The target is a DUF3791 domain-containing protein from Bacillota.

Target sequence: MNKKSEIVFMQVRLLRLASEEWHMPIQKVNILFDQYGILKFIEDCYDVFHMEGDYAVFDEIKTLLKNKGVDVSAEII

Starting nanobody (VHH), numbered sequentially along the chain: EVQLVESGGGVVQPGGSLRLSCVASRISFDIGFMAWYRQTPGNQRDWLATILSSGRQYYADSVKGRFTVSRDNAKNTVYLQMNSLRPEDTALYYCRDFYRGYWGQGTLVTVSS

Every structure and binding outcome described here is a computational prediction, not a measurement.

The first candidate makes the edits Phe33Ile in CDR1 and Ser53Gly in CDR2 of the binder. Relative to the parent sequence, here the starting nanobody, they are predicted to be detrimental to binding. In the parent, Phe33 rests against target Phe41, Cys45 and Phe49, while Ser53 hydrogen-bonds to target Glu60 through both backbone and side chain. The candidate cannot be placed reliably on the target. Losing either the broad ring or the hydroxyl could be responsible.

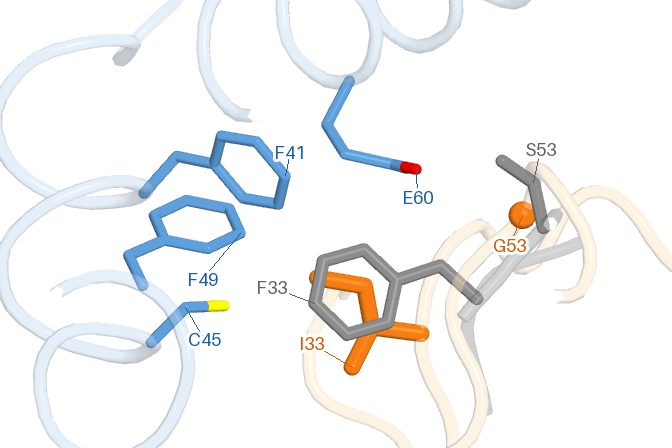
Phe33Ile and Ser53Gly with target Phe41, Cys45, Phe49 and Glu60, showing old side chains in gray, new ones in orange and target residues in blue. Dashes in these pictures mark polar contacts in a single prediction; the description keeps to bonds found in a majority of the models.

With Ser53Trp and the CDR3 edit Tyr99Arg installed, the nanobody is expected to be an inferior binder. Its Tyr99 normally lies against target Phe41, Thr63 and Leu64 and hydrogen-bonds to Glu60. No dependable complex emerges after the edits. Arginine may suit that largely nonpolar patch poorly, and tryptophan may be too bulky to replace serine.

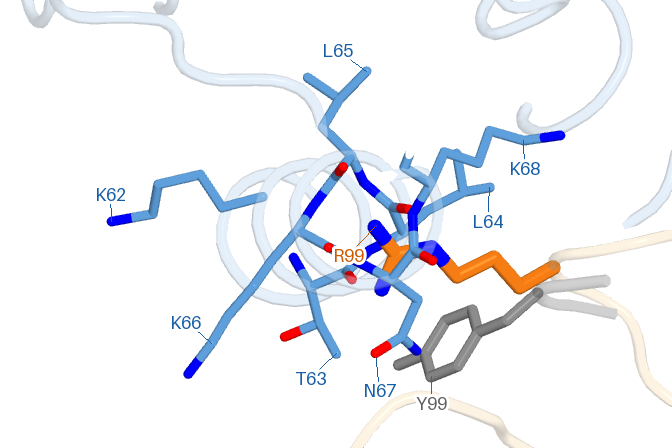
Tyr99Arg overlaid on the parent pose, with target residues Lys62 through Lys68.

Against the parent sequence, Ser53Gln with Tyr99Phe is predicted to make a poorer binder. Both edits remove a hydroxyl that bonds to target Glu60, and the binding mode becomes uncertain. Phenylalanine preserves the ring, so the cost plausibly comes from the longer glutamine or from losing both hydroxyls together.

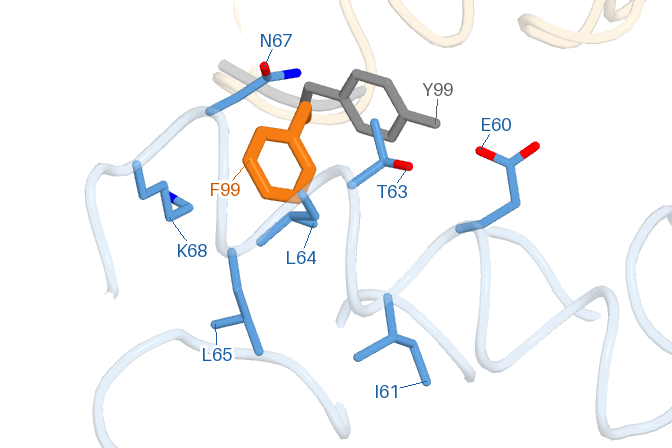
Tyr99Phe overlaid on the parent pose, near target Glu60, Thr63, Leu64 and Asn67.

Gln57Thr in CDR2 with Phe98Asn in CDR3 appears to improve predicted binding greatly. Binder position 57 has no persistent target contact before or after, and Asn98 touches target Cys45 as Phe98 did. Elsewhere, binder Leu52 gains contact with target Glu60, and binder Tyr58 adds a hydrogen bond to the backbone of target Met51. The loops may settle more favorably, but contacts at the edited positions do not explain so large a gain. This candidate becomes the parent sequence.

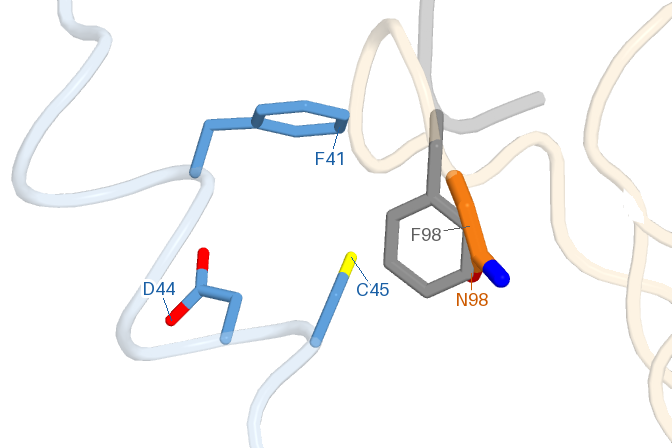
Phe98Asn with target Phe41, Asp44 and Cys45.

For Phe33Lys with the CDR2 edit Thr50Ser, predicted binding goes down sharply. The parent sets Phe33 against the target's hydrophobic Phe41, Cys45 and Phe49, and Thr50 against target Val48, whereas the candidate has no convincing placement. Burying a lysine charge in that patch is probably costly, and serine lacks the methyl group that threonine can offer a valine.

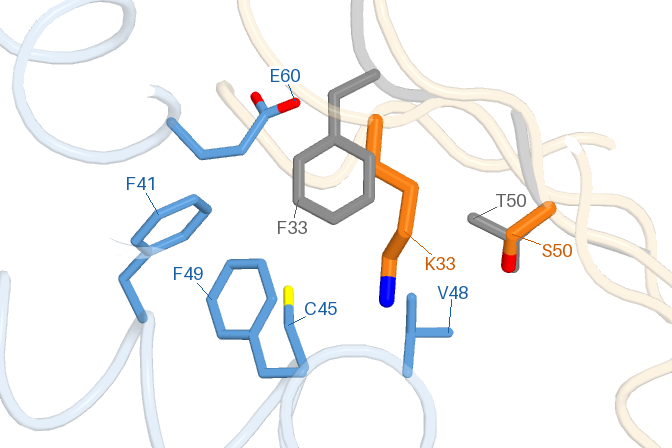
Phe33Lys and Thr50Ser overlaid on the parent pose, with target Phe41, Cys45, Val48, Phe49 and Glu60.

As for Thr50Ile with Ser54Asp, both in CDR2, the binder ends up with far worse predicted binding. Its new contacts cannot be assigned with confidence. Because binder Ser54 grazes target Glu60 in the parent, aspartate there could bring like charges together. Isoleucine may also crowd the contact with target Val48.

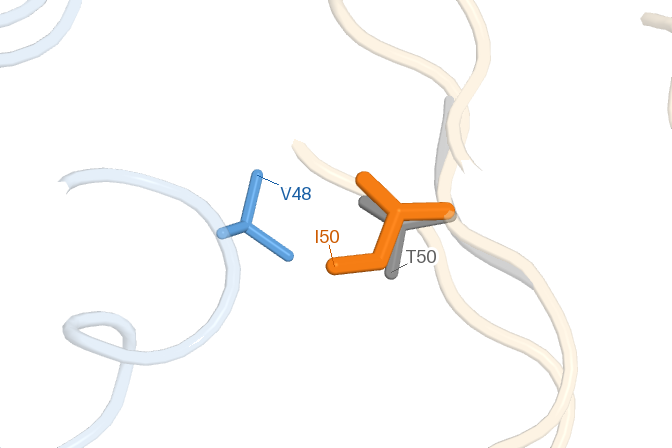
Thr50Ile overlaid on the parent pose, beside target Val48.

Phe33Gly with Thr50Ile is likely, according to the prediction, to be detrimental relative to the parent sequence. Ile50 still meets target Val48, but Gly33 only brushes target Phe41 and leaves Cys45 and Phe49. The binder shifts: its Asp30 and Ile31 reach target Leu64, Asn67 and Lys68, while its Leu52 leaves target Val48 and Glu52 and its Ser53 loses the backbone bond to target Glu60. A substantial side chain at position 33 may therefore help seat CDR2.

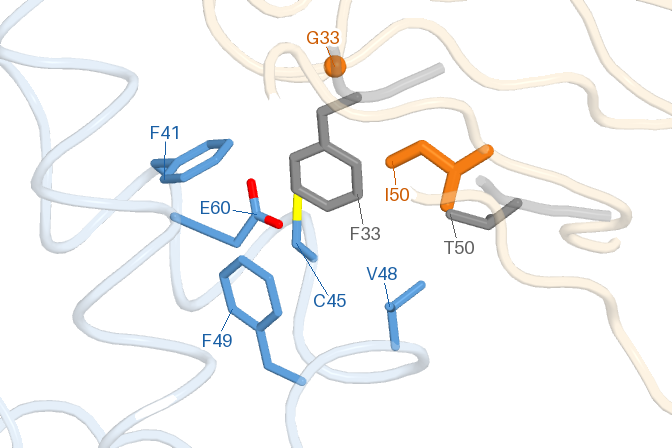
Phe33Gly and Thr50Ile with target Phe41, Cys45, Val48, Phe49 and Glu60.

With Asp30Leu in CDR1 and Leu52Ile in CDR2 installed, the nanobody is expected to be a roughly equivalent binder. Neither residue at position 30 engages the target steadily. Ile52, branched nearer the backbone, only skims target Val48, Glu52 and Glu60, where leucine fits closely. The salt bridge from binder Arg56 to target Glu52 and the bond from binder Tyr58 to target Met51 disappear. New contacts from binder Phe33 to target Glu60 and binder Trp47 to target Asp47 may compensate. Neither edit is kept.

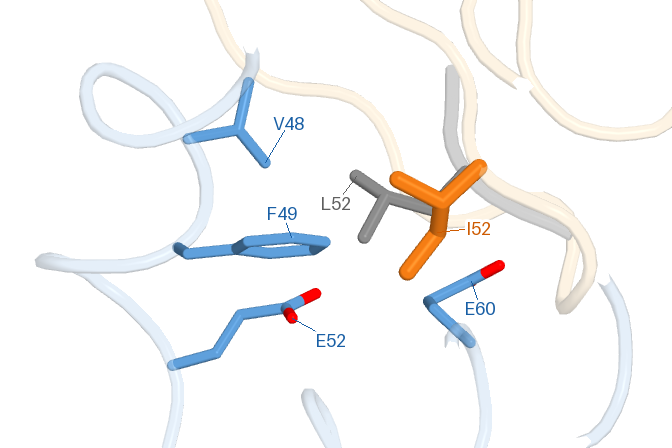
Leu52Ile with target Val48, Phe49, Glu52 and Glu60.

Against the parent sequence, Ser53Trp with the CDR3 edit Arg96Asp is predicted to leave a much poorer binder. No trustworthy pose results. Tryptophan again removes the small hydroxyl that engages target Glu60. Binder Arg96 only lightly touches target Asp44 in the parent, but reversing its charge could introduce repulsion there.

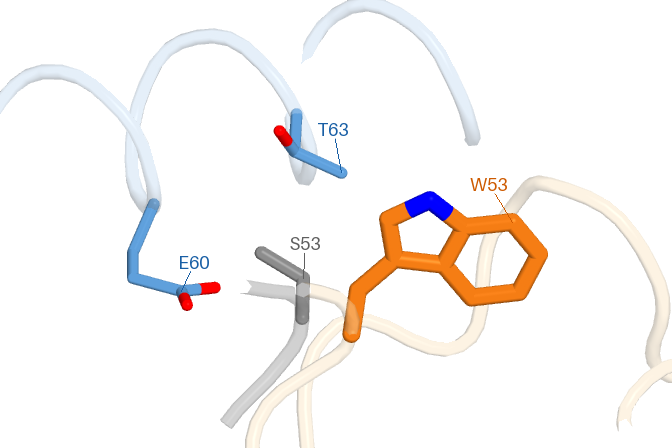
Ser53Trp overlaid on the parent pose, with target Glu60 and Thr63.

Thr50Pro with Tyr58Trp, both in CDR2, appears to impair predicted binding severely. The parent's Tyr58 covers target Val48, Met51 and Glu52 and hydrogen-bonds to the last two, while the candidate's orientation is unresolved. Tryptophan is larger and lacks the hydroxyl, and proline could distort the binder strand facing target Val48.

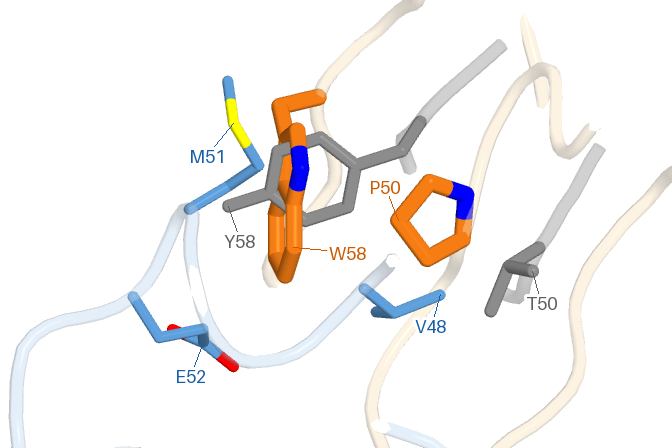
Tyr58Trp and Thr50Pro with target Val48, Met51 and Glu52.

For Leu52Arg with Tyr58Phe, computed binding drops steeply, and no reliable complex is found. Arginine might seem suited to target Glu52 and Glu60, but the leucine it replaces also lies against nonpolar target Val48, so fit may matter more than charge. Phenylalanine also gives up the side-chain hydrogen bonding of binder Tyr58, and the two effects cannot be separated.

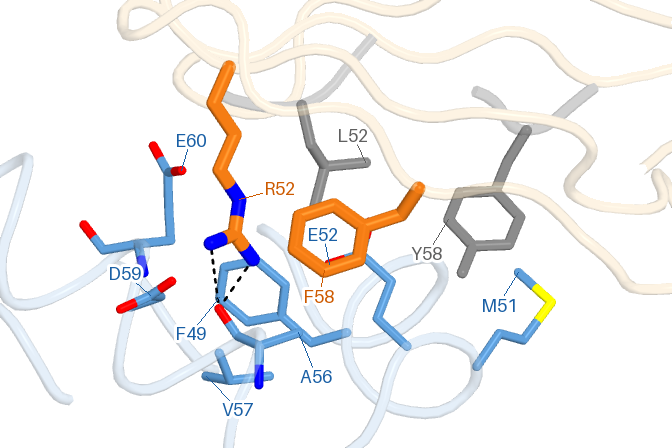
Leu52Arg and Tyr58Phe near target Phe49, Met51, Glu52 and Glu60.

As for Asp30Ser with Tyr99Phe, the nanobody is predicted to end up binding better. Ser30 makes a backbone hydrogen bond to target Asn67, where aspartate had no lasting contact. Phe99 loses the bond to target Glu60 but keeps Phe41, Thr63 and Leu64 and adds Asn67. Binder Arg100 now bonds to the side chain and backbone of target Asn67, and the backbone of binder Ser54 to target Glu60. Tyr99Phe is thus tolerated here, suggesting that its earlier setback involved Ser53Gln or the different parent. Both edits are carried forward.

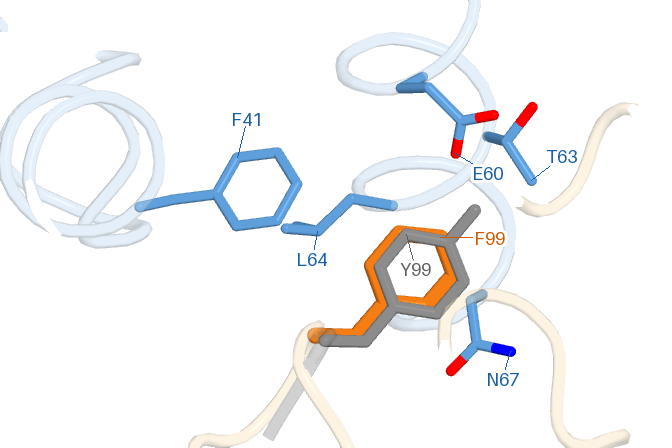
Tyr99Phe with target Phe41, Glu60, Thr63, Leu64 and Asn67.

The CDR1 edits Phe29Tyr and Phe33Met are predicted, relative to the parent sequence, to be beneficial for binding. Either ring at position 29 leans on target Asn67. Met33 retains target Phe41, Cys45 and Phe49 and also reaches Val48 and Glu60, so a long, flexible nonpolar chain may follow this surface better than a rigid ring, although its effect is not isolated. Target Glu60 also gains contact with binder Phe99 and loses its bond to binder Ser54. Both edits join the parent sequence.

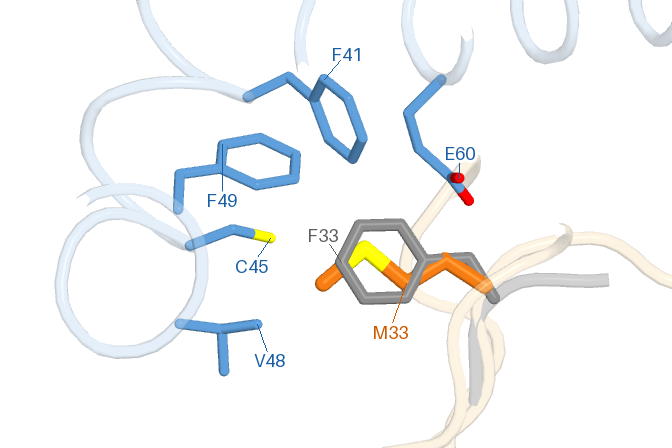
Phe33Met with target Phe41, Cys45, Val48, Phe49 and Glu60.

With Tyr58His and Arg96His installed, the nanobody is expected to prove a superior binder. The smaller His58 ring stays against target Val48 and Met51 and still hydrogen-bonds to Glu52, though it no longer packs against that glutamate. Binder position 96 has no stable target contact before or after. No contact is added that would explain the improvement. This candidate is the new parent sequence.

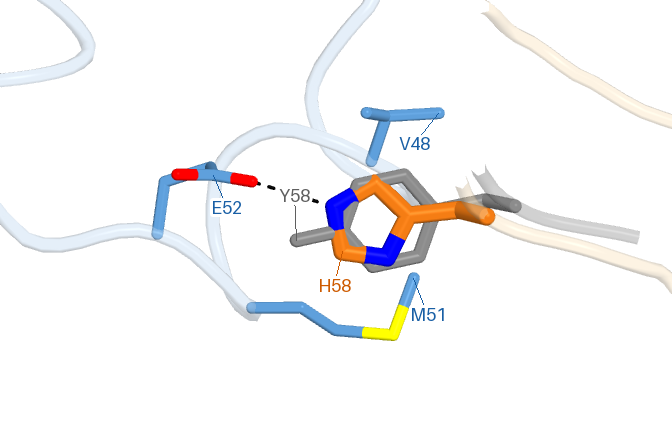
Tyr58His with target Val48, Met51 and Glu52.

Against the parent sequence, Tyr29Asn with Phe99Tyr is predicted to leave binding essentially unchanged. Asn29 contacts target Asn67 and bonds to its backbone, where Tyr29 now makes only a glancing contact. Tyr99 keeps the ring's contacts and restores the bond to target Glu60. The added hydrogen bonds may only repay the cost of removing polar groups from water. The parent is retained.

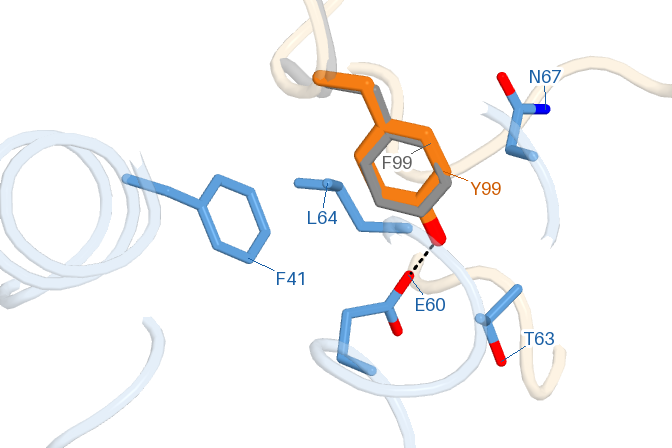
Phe99Tyr with target Phe41, Glu60, Thr63, Leu64 and Asn67.

Asn98Ile with Phe99Leu appears to impair modelled binding greatly. In the parent, Asn98 touches target Cys45, and Phe99 spans target Phe41, Glu60, Thr63, Leu64 and Asn67. The candidate yields no credible pose. Leucine may fail to cover the same surface as a flat ring, and the branched isoleucine may alter the shape of CDR3.

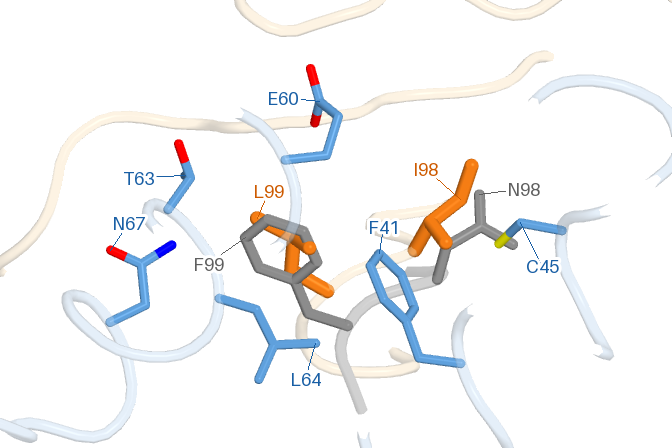
Phe99Leu and Asn98Ile with target Phe41, Cys45, Glu60, Thr63, Leu64 and Asn67.

For Ser30Tyr with Phe99Val, predicted binding goes down by a wide margin. Tyr30 preserves the backbone bond to target Asn67, but the short Val99 reaches only target Phe41 and Leu64. Binder Met33 also loses target Phe41 and Glu60, and binder Arg100 loses a bond to target Asn67. This points to the missing ring as the likelier cause, without clearing Ser30Tyr.

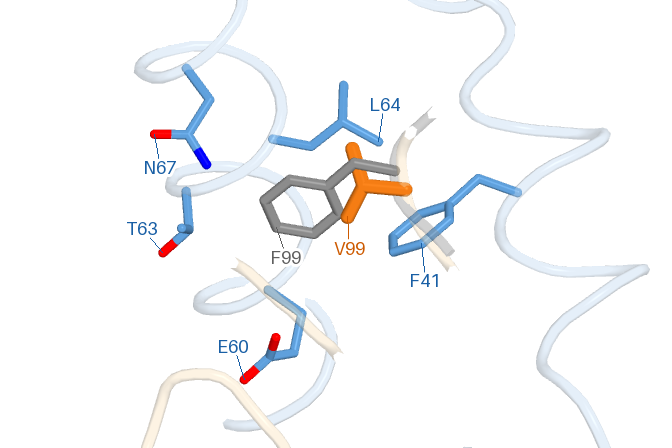
Phe99Val with target Phe41, Glu60, Thr63, Leu64 and Asn67.

As for Ser30Asn with Phe99His, the nanobody is expected to bind about as well as before. Asn30 keeps the backbone bond to target Asn67. His99 covers less surface than phenylalanine but holds target Phe41, Thr63 and Leu64 and hydrogen-bonds to Glu60. That bond may offset the reduced packing and binder Arg100's loss of a bond to target Asn67 and a contact with Lys68. The edits are not adopted.

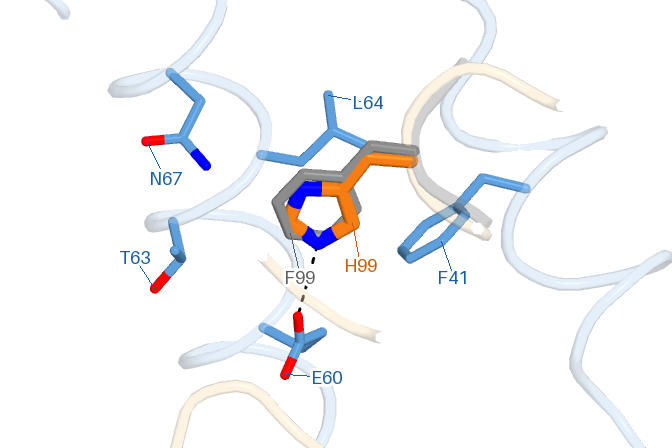
Phe99His with target Phe41, Glu60, Thr63, Leu64 and Asn67.

The best design overall carries Phe29Tyr, Asp30Ser, Phe33Met, Gln57Thr, Tyr58His, Arg96His, Phe98Asn and Tyr99Phe. It is predicted to bind far better than the starting nanobody, through a confidently modelled interface.

Final sequence: EVQLVESGGGVVQPGGSLRLSCVASRISYSIGMMAWYRQTPGNQRDWLATILSSGRTHYADSVKGRFTVSRDNAKNTVYLQMNSLRPEDTALYYCHDNFRGYWGQGTLVTVSS

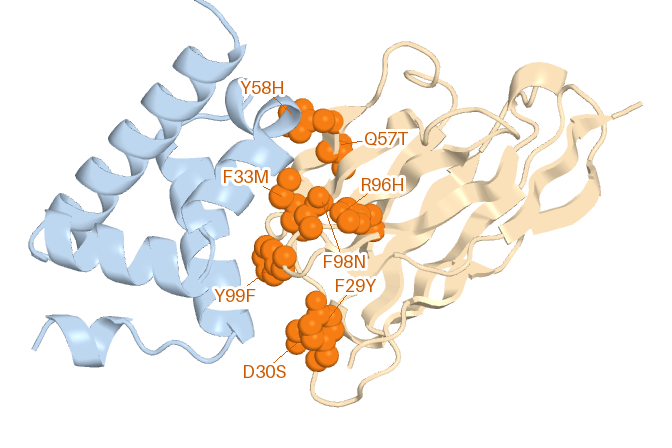
The final complex, with the target in pale blue, the binder in pale orange and side chains that differ from the start as orange spheres.

The predictions favor a binder that covers the target's nonpolar helical surface and hydrogen-bonds to target Glu52, Glu60 and Asn67. Because all edits come in pairs, preferences at single positions remain inferences. Binder position 33 favors a long nonpolar side chain over target Phe41, Cys45, Val48 and Phe49, with methionine in the best design and phenylalanine workable. Binder position 99 favors an aromatic ring against target Phe41, Thr63 and Leu64, and phenylalanine, tyrosine and histidine all serve.

In CDR2, the favored binder keeps Thr50 beside target Val48, Leu52 against target Glu52 and Glu60, a small Ser53 bonded to target Glu60, and Arg56 paired with target Glu52. Position 58 suits a ring that can hydrogen-bond to that same Glu52 while covering target Val48 and Met51, as histidine and tyrosine do. In the other loops, binder Asn98 suffices beside target Cys45, while binder Arg100 and the backbone at position 30 hold target Asn67.

The predictions disfavor candidates with glycine, isoleucine or lysine at binder position 33, a nonaromatic residue at 99, replacements for Thr50 or Ser53, arginine at 52, phenylalanine or tryptophan at 58, isoleucine at 98, or aspartate at 54 or 96, near the target's own acidic residues.